# Mutational analysis of a minibinder against an integron-associated effector binding protein

Target sequence: MSQKAIITFQIHQEAFAFLGNENIVTESSDFGQIWGHFFEIGGYEPILPYAVDTKPVNIWCINEQGERIYFQGLFVQNVDKVPEGYKLARFPAGDFLVVTTEWMETNDEAVGDAGNGRVNRYAETVAMPEGYVRNDGPVTAIEKENADTPDGSRYEVWVPIRKVTESGK

Starting binder sequence: RRRLSERREIARELFEEYAPLFEEVRESGAPREEIREVFEQALEAADEEGIPFQSVPSHFKRLFLQR

Co-folded model of the target and the binder:
């Protein structure tokens, strides 16, 4: 019955590429249909030749029209052909506050009530590290299923952050 | 209302039931809509058992990461 603790830590992510399925989402969107469609078009299989790792990733963005984007895919490199129905996106280097749990024995635990749901709720209101604010860039969150590592499994939400500078005067 | 460990076991059993069907449809050359329909059947079964939504896609993701 014990729950693994929520933990946070900062990372710096170099500029990266992401290949996946892009969805415009609203409050009425049906995520069952979003995932059903993703699997219907081939899921991760067309992405695998370019993947830098095979841990599933979702990226939340706001586009230029102010629409919420939900992007299902993998981190990639050296993409020479974009599969039909997929989109290649590039993101600048940036800092993130990773919100996650201690490692869990199984990925089933990590994506269930004790992991995914709890981590997402915590990430909505998590305090920023001293000297940082949430980054107002187009990326609003990255979700990573850090599954089946030698240390175990955990679900991670990466909150974009940036250092506050006094030079903004 | 079920304990977390009991819900986890039920989710695993549902995945074991639906994963072979999902793979059979995917490998058979059936219309791709049938792949989506098997996944949606699994979602409906999980919802009836009180299994969190996010658990179901995660099991199915693995099937696409092994090839």
């Amino acid at each position: 019955m014990s729950q693994k603790a929520i933990i946070t830590f900062q990372i710096h992510q170099e500029a990266f590429a992401f290949l996946g399925n892009e969805n415009i989402v609203t409050e009425s969107s049906d995520f069952g249909q979003i995932w059903g469609h993703f699997f219907e078009i081939g899921g991760y299989e067309p992405i695998l030749p370019y993947a830098v790792d095979t841990k599933p990733v979702n990226i939340w963005c706001i586009n230029e029209q102010g629409e919420r984007i939900y992007f299902q895919g993998l981190f990639v490199q050296n993409v020479d052909k974009v599969p039909e129905g997929y989109k290649l996106a590039r993101f600048p280097a940036g800092d993130f506050l990773v919100v996650t749990t201690e490692w869990m024995e199984t990925n089933d635990e990590a994506v269930g009530d004790a992991g995914n749901g709890r981590v997402n709720r915590y990430a909505e209101t998590v305090a920023m590290p001293e000297g940082y604010v949430r980054n107002d860039g187009p990326v609003t969150a990255i979700e990573k299923e850090n599954a089946d590592t030698p240390d175990g499994s955990r679900y991670e939400v990466w909150v974009p952050i940036r250092k506050v500078t006094e030079s903004g005067k | 209302r079920r304990r977390l460990s009991e819900r986890r076991e039920i989710a695993r059993e549902l995945f074991e039931e639906y994963a072979p069907l999902f793979e059979e449809v995917r490998e058979s050359g059936a219309p791709r809509e049938e792949i989506r329909e098997v996944f949606e059947q699994a979602l409906e079964a999980a919802d009836e058992e009180g299994i969190p939504f996010q658990s179901v896609p995660s099991h199915f993701k693995r099937l696409f990461l092994q090839r």

The target was an integron-associated effector binding protein domain-containing protein from the Terrabacteria group, and the binder was a three-helix protein of 67 residues. The site centred on a largely aromatic patch formed by target F31, W35, F39, Y44 and P56, where G32 and G36 left room for close packing. Acidic target residues, including E40, E45, D108, E109, D113 and E145, completed the site.

Every structure, gain, loss and unchanged result described here was computed rather than measured. Each design was made by mutating the working design, meaning the best binder up to that point, and was compared with it.

## Design 1

The combination of R3E, R8L, K61R and R67L was predicted to weaken binding severely. No reliable complex was obtained, so the cause could not be assigned. Binder R8 had paired with target E109, while binder K61 had lain against target W35, F39, Y44 and P56 and paired with E145. The broader tip of arginine may have fitted that pocket poorly.

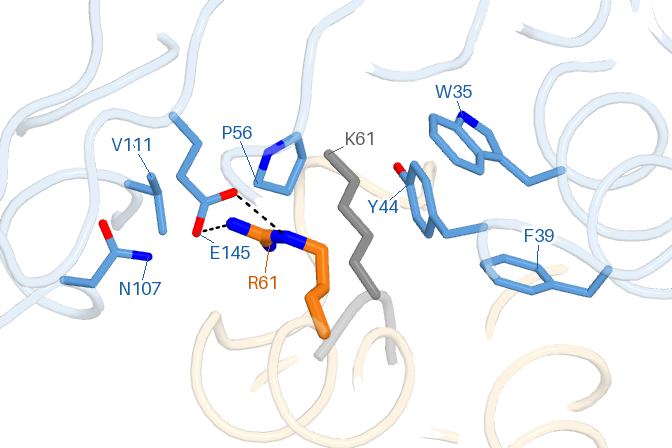
K61R, with the old side chain in gray, the new one in orange and target residues, including W35, Y44 and E145, in blue. Each close-up shows one of several predicted models, with close polar atoms joined by dashes; the text follows the consensus of the predictions, so the two can differ.

## Design 2

L4P, F22R, F60Y and L65I were predicted to destabilize the complex greatly, and the binder could not be placed with confidence. Binder F22 and F60 had both rested on target F39, and binder L65 on target Y44 and P56. Introducing a charge at position 22, beside this nonpolar surface, was one possible cause among several.

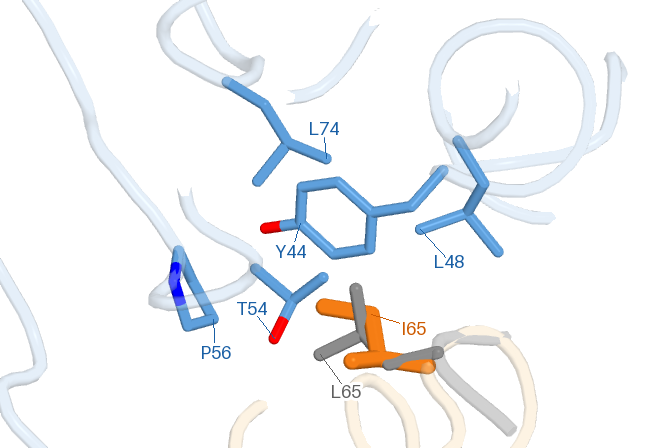
L65I beside target Y44, T54, P56 and L74.

## Design 3

Together, F15L, R32Y, G50D and H59Q were predicted to weaken binding sharply, leaving no dependable binding mode. Binder R32 had contacted target E40, and binder H59 had hydrogen-bonded to target D108. Binder F15 and G50 had no consistent partner on the target, so any effect there may have come through the binder's fold.

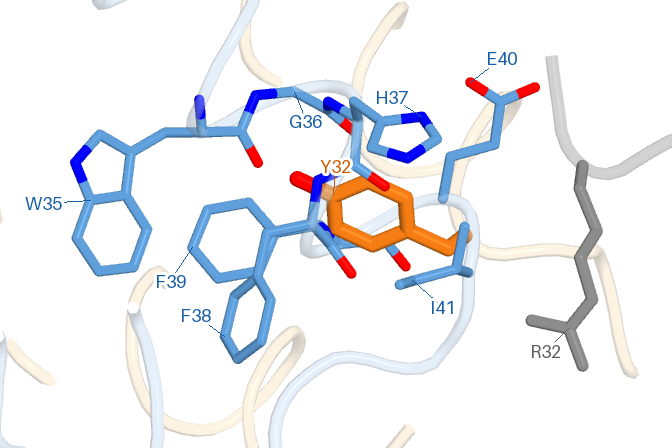
R32Y, overlaid on the working design's pose, near target F39, E40 and I41.

## Design 4

The single mutation P57V was predicted to stabilize the complex. Valine lay against target W35, as proline had, and new contacts appeared elsewhere, including a hydrogen bond from binder S58 to target N107 and packing of binder Q54 against target V111. Valine supplies the backbone NH that proline lacks, so it may have steadied the third helix while staying nonpolar. This became the working design.

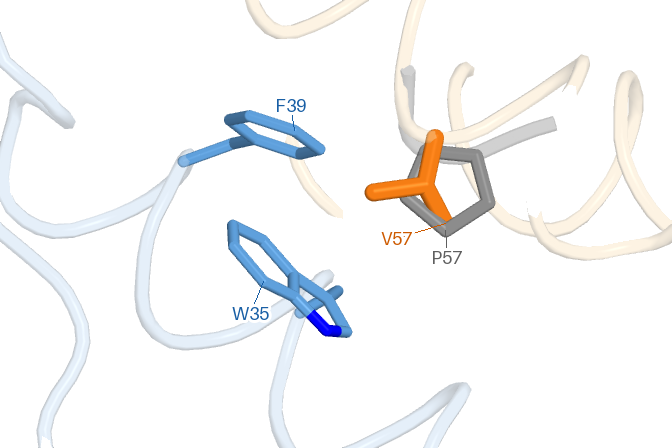
P57V beside target W35 and F39.

## Design 5

E40Y and S55I were predicted to strengthen binding. Binder position 40 in the second helix, previously without a stable partner, now reached target Q33. In the third helix, serine had only grazed target D108 and V111, whereas isoleucine packed against both and G112. The added packing presumably outweighed a few lost contacts, although neither mutation was tested alone. Both were carried forward.

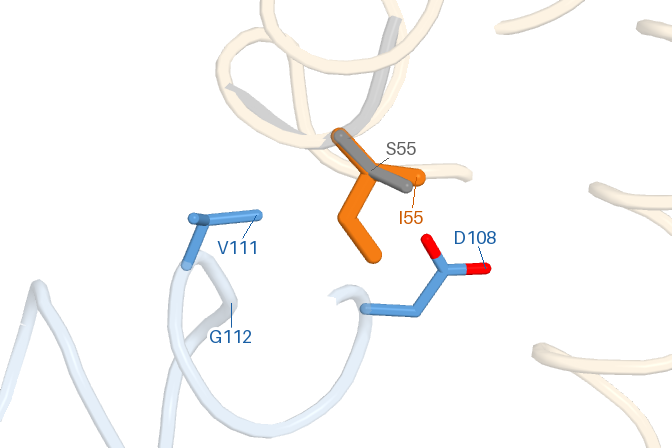
S55I beside target D108, V111 and G112.

## Design 6

F64S was predicted to leave binding about unchanged. The ring, late in the third helix, had covered target F39, G42, G43 and Y44. Serine still touched target F39 and formed a hydrogen bond to the backbone of Y44, which may have offset the lost packing. The working design kept F64.

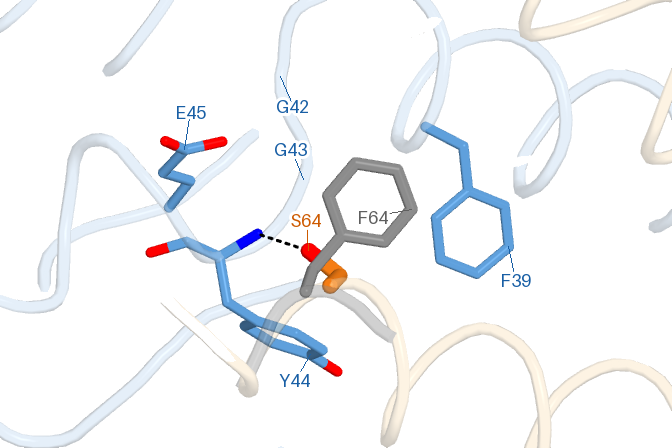
F64S beside target F39, G42, G43 and Y44.

## Design 7

The pair K61H and R62K was predicted to destabilize the complex. Lysine at position 62 preserved the salt bridge to target D148. Histidine occupied the same aromatic pocket as K61, but hydrogen bonds to target Y44 and E145 replaced the salt bridge to E145. Loss of that charge pair was the likelier explanation.

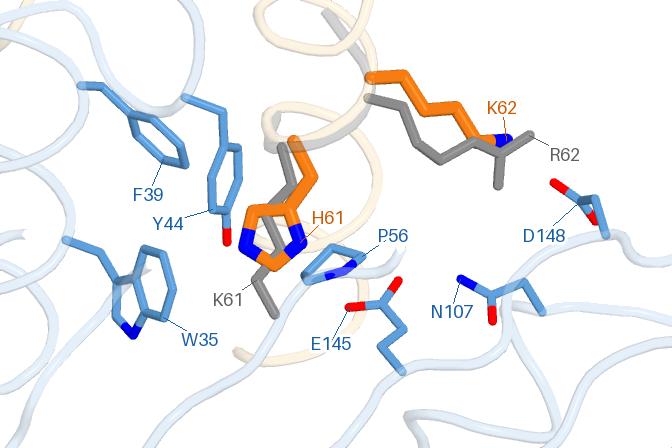
K61H and R62K with target W35, Y44, E145 and D148.

## Design 8

Y40G, I55T, V57A and K61L were predicted to weaken binding drastically, and no trustworthy arrangement emerged. The first three shrank side chains that had packed against target Q33, V111 and W35, respectively, and the fourth removed the charge facing target E145. The losses may have been cumulative.

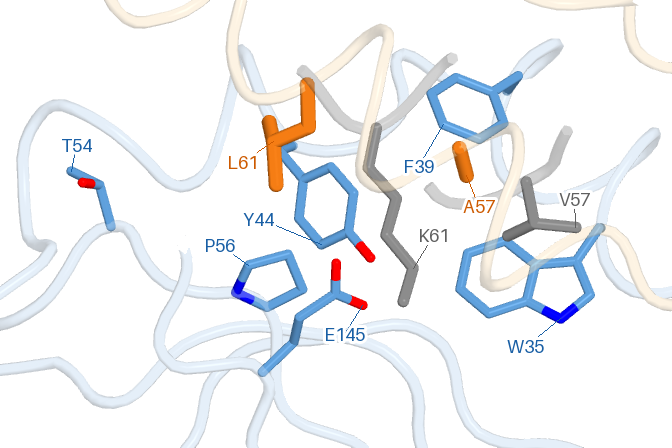
K61L and V57A with target W35, F39, Y44 and E145.

## Design 9

Y40E with I55R was predicted to weaken binding. Glutamate gave up the contact with target Q33. Arginine still met target D108 and V111 and hydrogen-bonded to the D108 backbone, but lost G112 and formed no salt bridge. The new positive charge apparently did not compensate for the reduced packing.

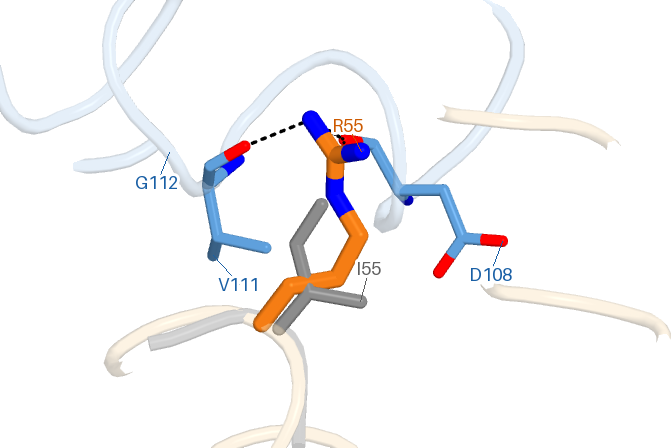
I55R beside target D108, V111 and G112.

## Design 10

R32F, F60E, K61Q and F64R were predicted to destabilize the complex severely. The new contacts could not be modelled reliably. The mutations put charges in place of two rings that had lain on target F39 and removed positive charges beside target E40 and E145, plausibly mismatching both the nonpolar and acidic parts of the site.

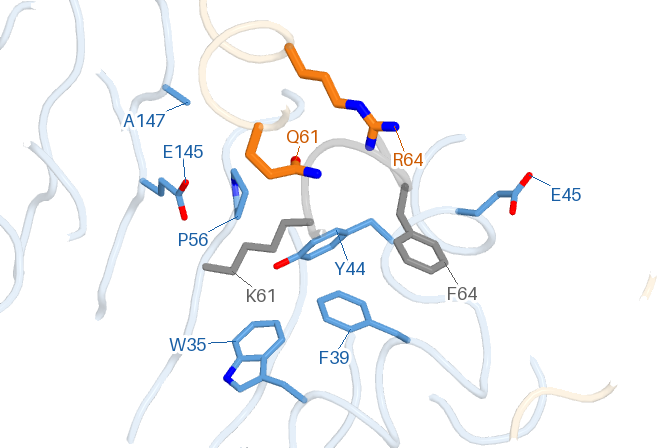
K61Q and F64R, overlaid on the working design's pose, with target F39, Y44, E45 and E145.

## Design 11

A design carrying L4A, R32Y, F53E and F64Y was predicted to weaken binding. Binder F53 had packed against target F31, G32 and W35, whereas glutamate made only a hydrogen bond to the G32 backbone. Both tyrosines retained their predecessors' packing, and binder L4 had been marginal to the interface. The lost ring at position 53 was a plausible contributor, but was not isolated.

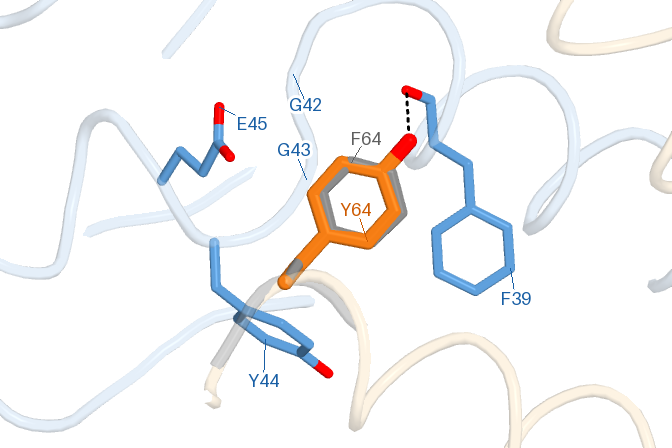
F64Y beside target F39, G42, G43, Y44 and E45.

## Design 12

F53Y and R67Y were predicted to have little net effect on stability and were not adopted. Binder Y53 kept only target F31, while binder L43 gained contact with target G32. The binder's terminal residue lost its salt bridge to target E45, suggesting that this pair contributed little.

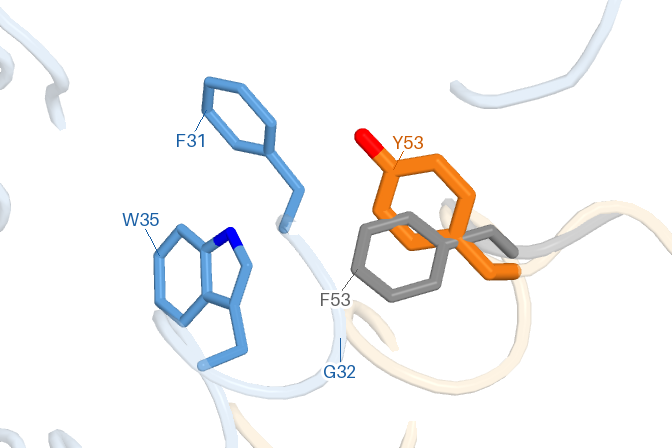
F53Y beside target F31, G32 and W35.

## Design 13

Introducing R62Y and L65S was predicted to destabilize the complex. Tyrosine exchanged a salt bridge to target D148 for contact with A147. Leucine had filled a patch formed by target Y44, T54, P56 and L74, of which the small, polar serine reached only Y44. Either loss could have been responsible.

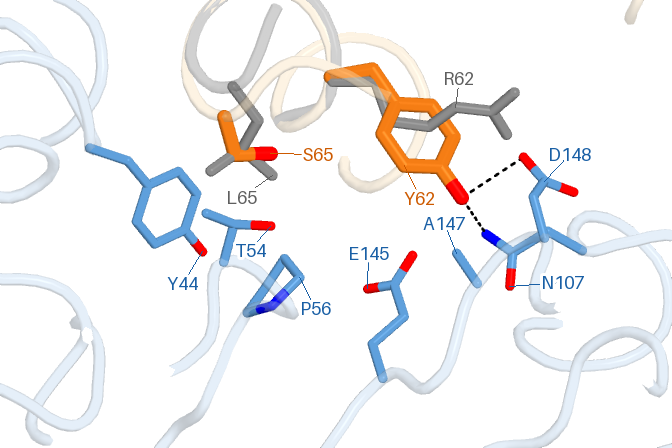
L65S and R62Y with target Y44, P56, A147 and D148.

## Design 14

R7Q, E33S, P52E and F64S were jointly predicted to strengthen binding. In the loop before the third helix, proline had scarcely reached target D113, whereas glutamate packed against G112 and D113 and hydrogen-bonded to the D113 backbone. E33S removed a negative charge near target E40, probably easing repulsion.

R7Q gave up a salt bridge to target D113, and F64S repeated the exchange that had been neutral in design 6. Positions 33 and 52 were therefore the likelier sources of the gain. All four mutations entered the working design.

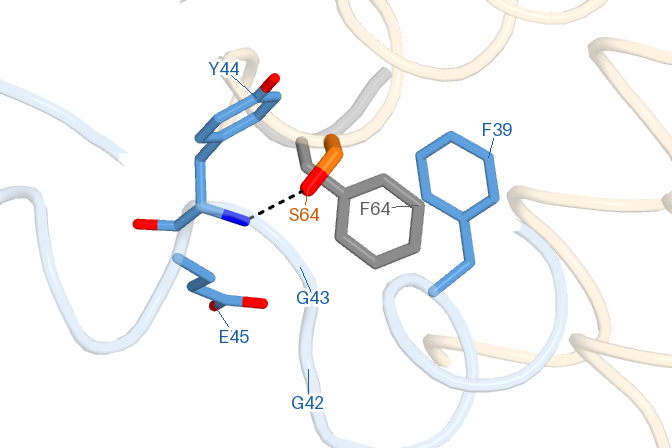
F64S with target F39, Y44 and E45.

## Design 15

On its own, R32Y was predicted to weaken binding greatly. From the second helix, arginine had hydrogen-bonded to the backbone of target E40 and I41. Tyrosine still touched E40 but made neither bond, and the salt bridge from binder R8 to target E109 also disappeared. Losing these polar contacts without an equivalent replacement probably explained the decline.

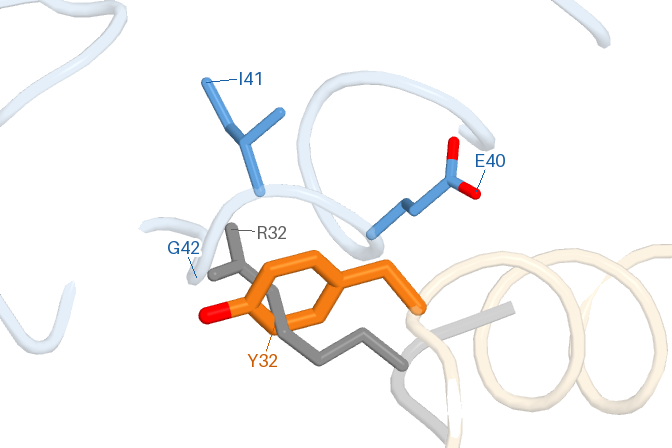
R32Y beside target E40, I41 and G42.

## Design 16

The reversions S33E, Y40E, E52P and I55S were predicted to destabilize the complex. A negative charge returned beside target E40, and contacts with target Q33, G112 and D113 were lost. Serine hydrogen-bonded to target D108 in place of isoleucine's packing. The result supported the working design's residues as a group.

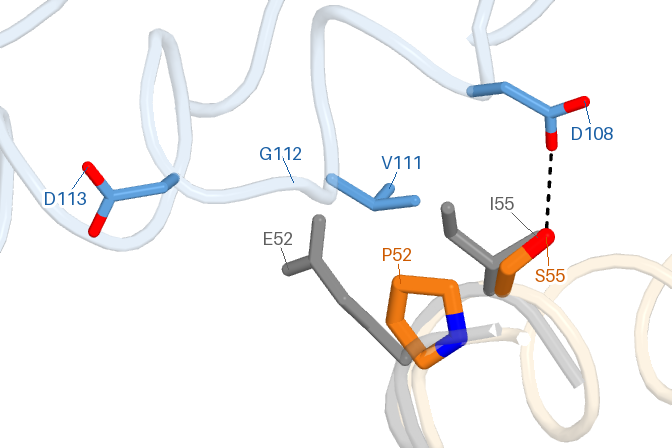
I55S and E52P with target D108, V111, G112 and D113.

## Design 17

With L4P, R32Y, R36A and S64A, predicted binding stayed about the same. Binder A36 lost the salt bridge to target E40 but packed against F39 and E40, while binder A64 made only glancing contact and P4 made no lasting one.

Unlike in design 15, binder Y32 spread across target E40, I41, G42 and E45 and hydrogen-bonded to E45. Shortening the neighbouring R36 may have given the ring room to compensate. The mutations were not retained.

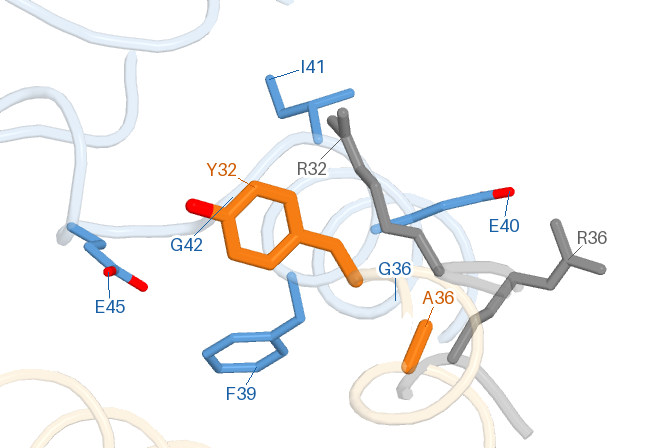
R32Y and R36A with target F39, E40, I41 and E45.

## Final design and preferences of the target

Design 14 was the best overall. Its accumulated mutations, R7Q, E33S, E40Y, P52E, S55I, P57V and F64S, were predicted to strengthen binding greatly relative to the start.

Final binder sequence: RRRLSEQREIARELFEEYAPLFEEVRESGAPRSEIREVFYQALEAADEEGIEFQIVVSHFKRLSLQR

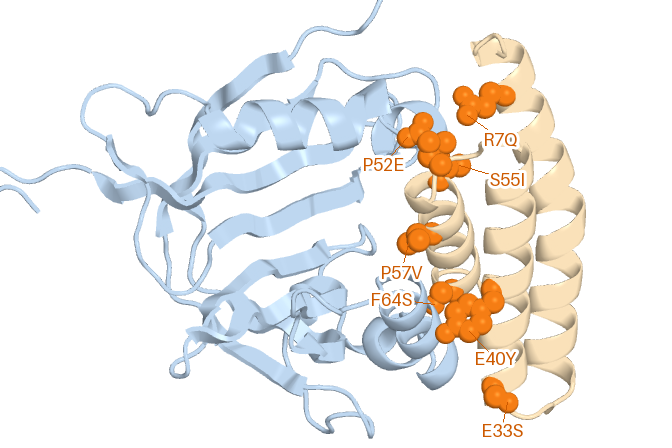
The final complex, with the target in pale blue, the binder in pale orange and side chains that differ from the start as orange spheres.

The predictions favored nonpolar side chains over the target's aromatic centre, supplied by binder F39, F53, V57, F60 and L65, with Y40 and I55 together extending the packing. Only valine in place of proline at position 57 was shown to help by itself. Position 64 accepted either phenylalanine or a serine bonded to the target backbone.

Around that centre, the predictions favored well-placed polar groups: binder K61 reaching across the aromatic pocket to target E145, and binder R32 and E52 hydrogen-bonding to the target backbone. Binder R8, R36, S58 and H59 also engaged acidic target residues, and the best design had a small neutral residue at position 33.

Designs generally fared worse in the predictions when they put charges in place of rings at the centre, shrank nonpolar side chains, replaced K61 or set an acid beside target E40, although these trends came from combined mutations. Replacing R32 was tolerated only in a design where its substitute found new packing and a hydrogen bond of its own.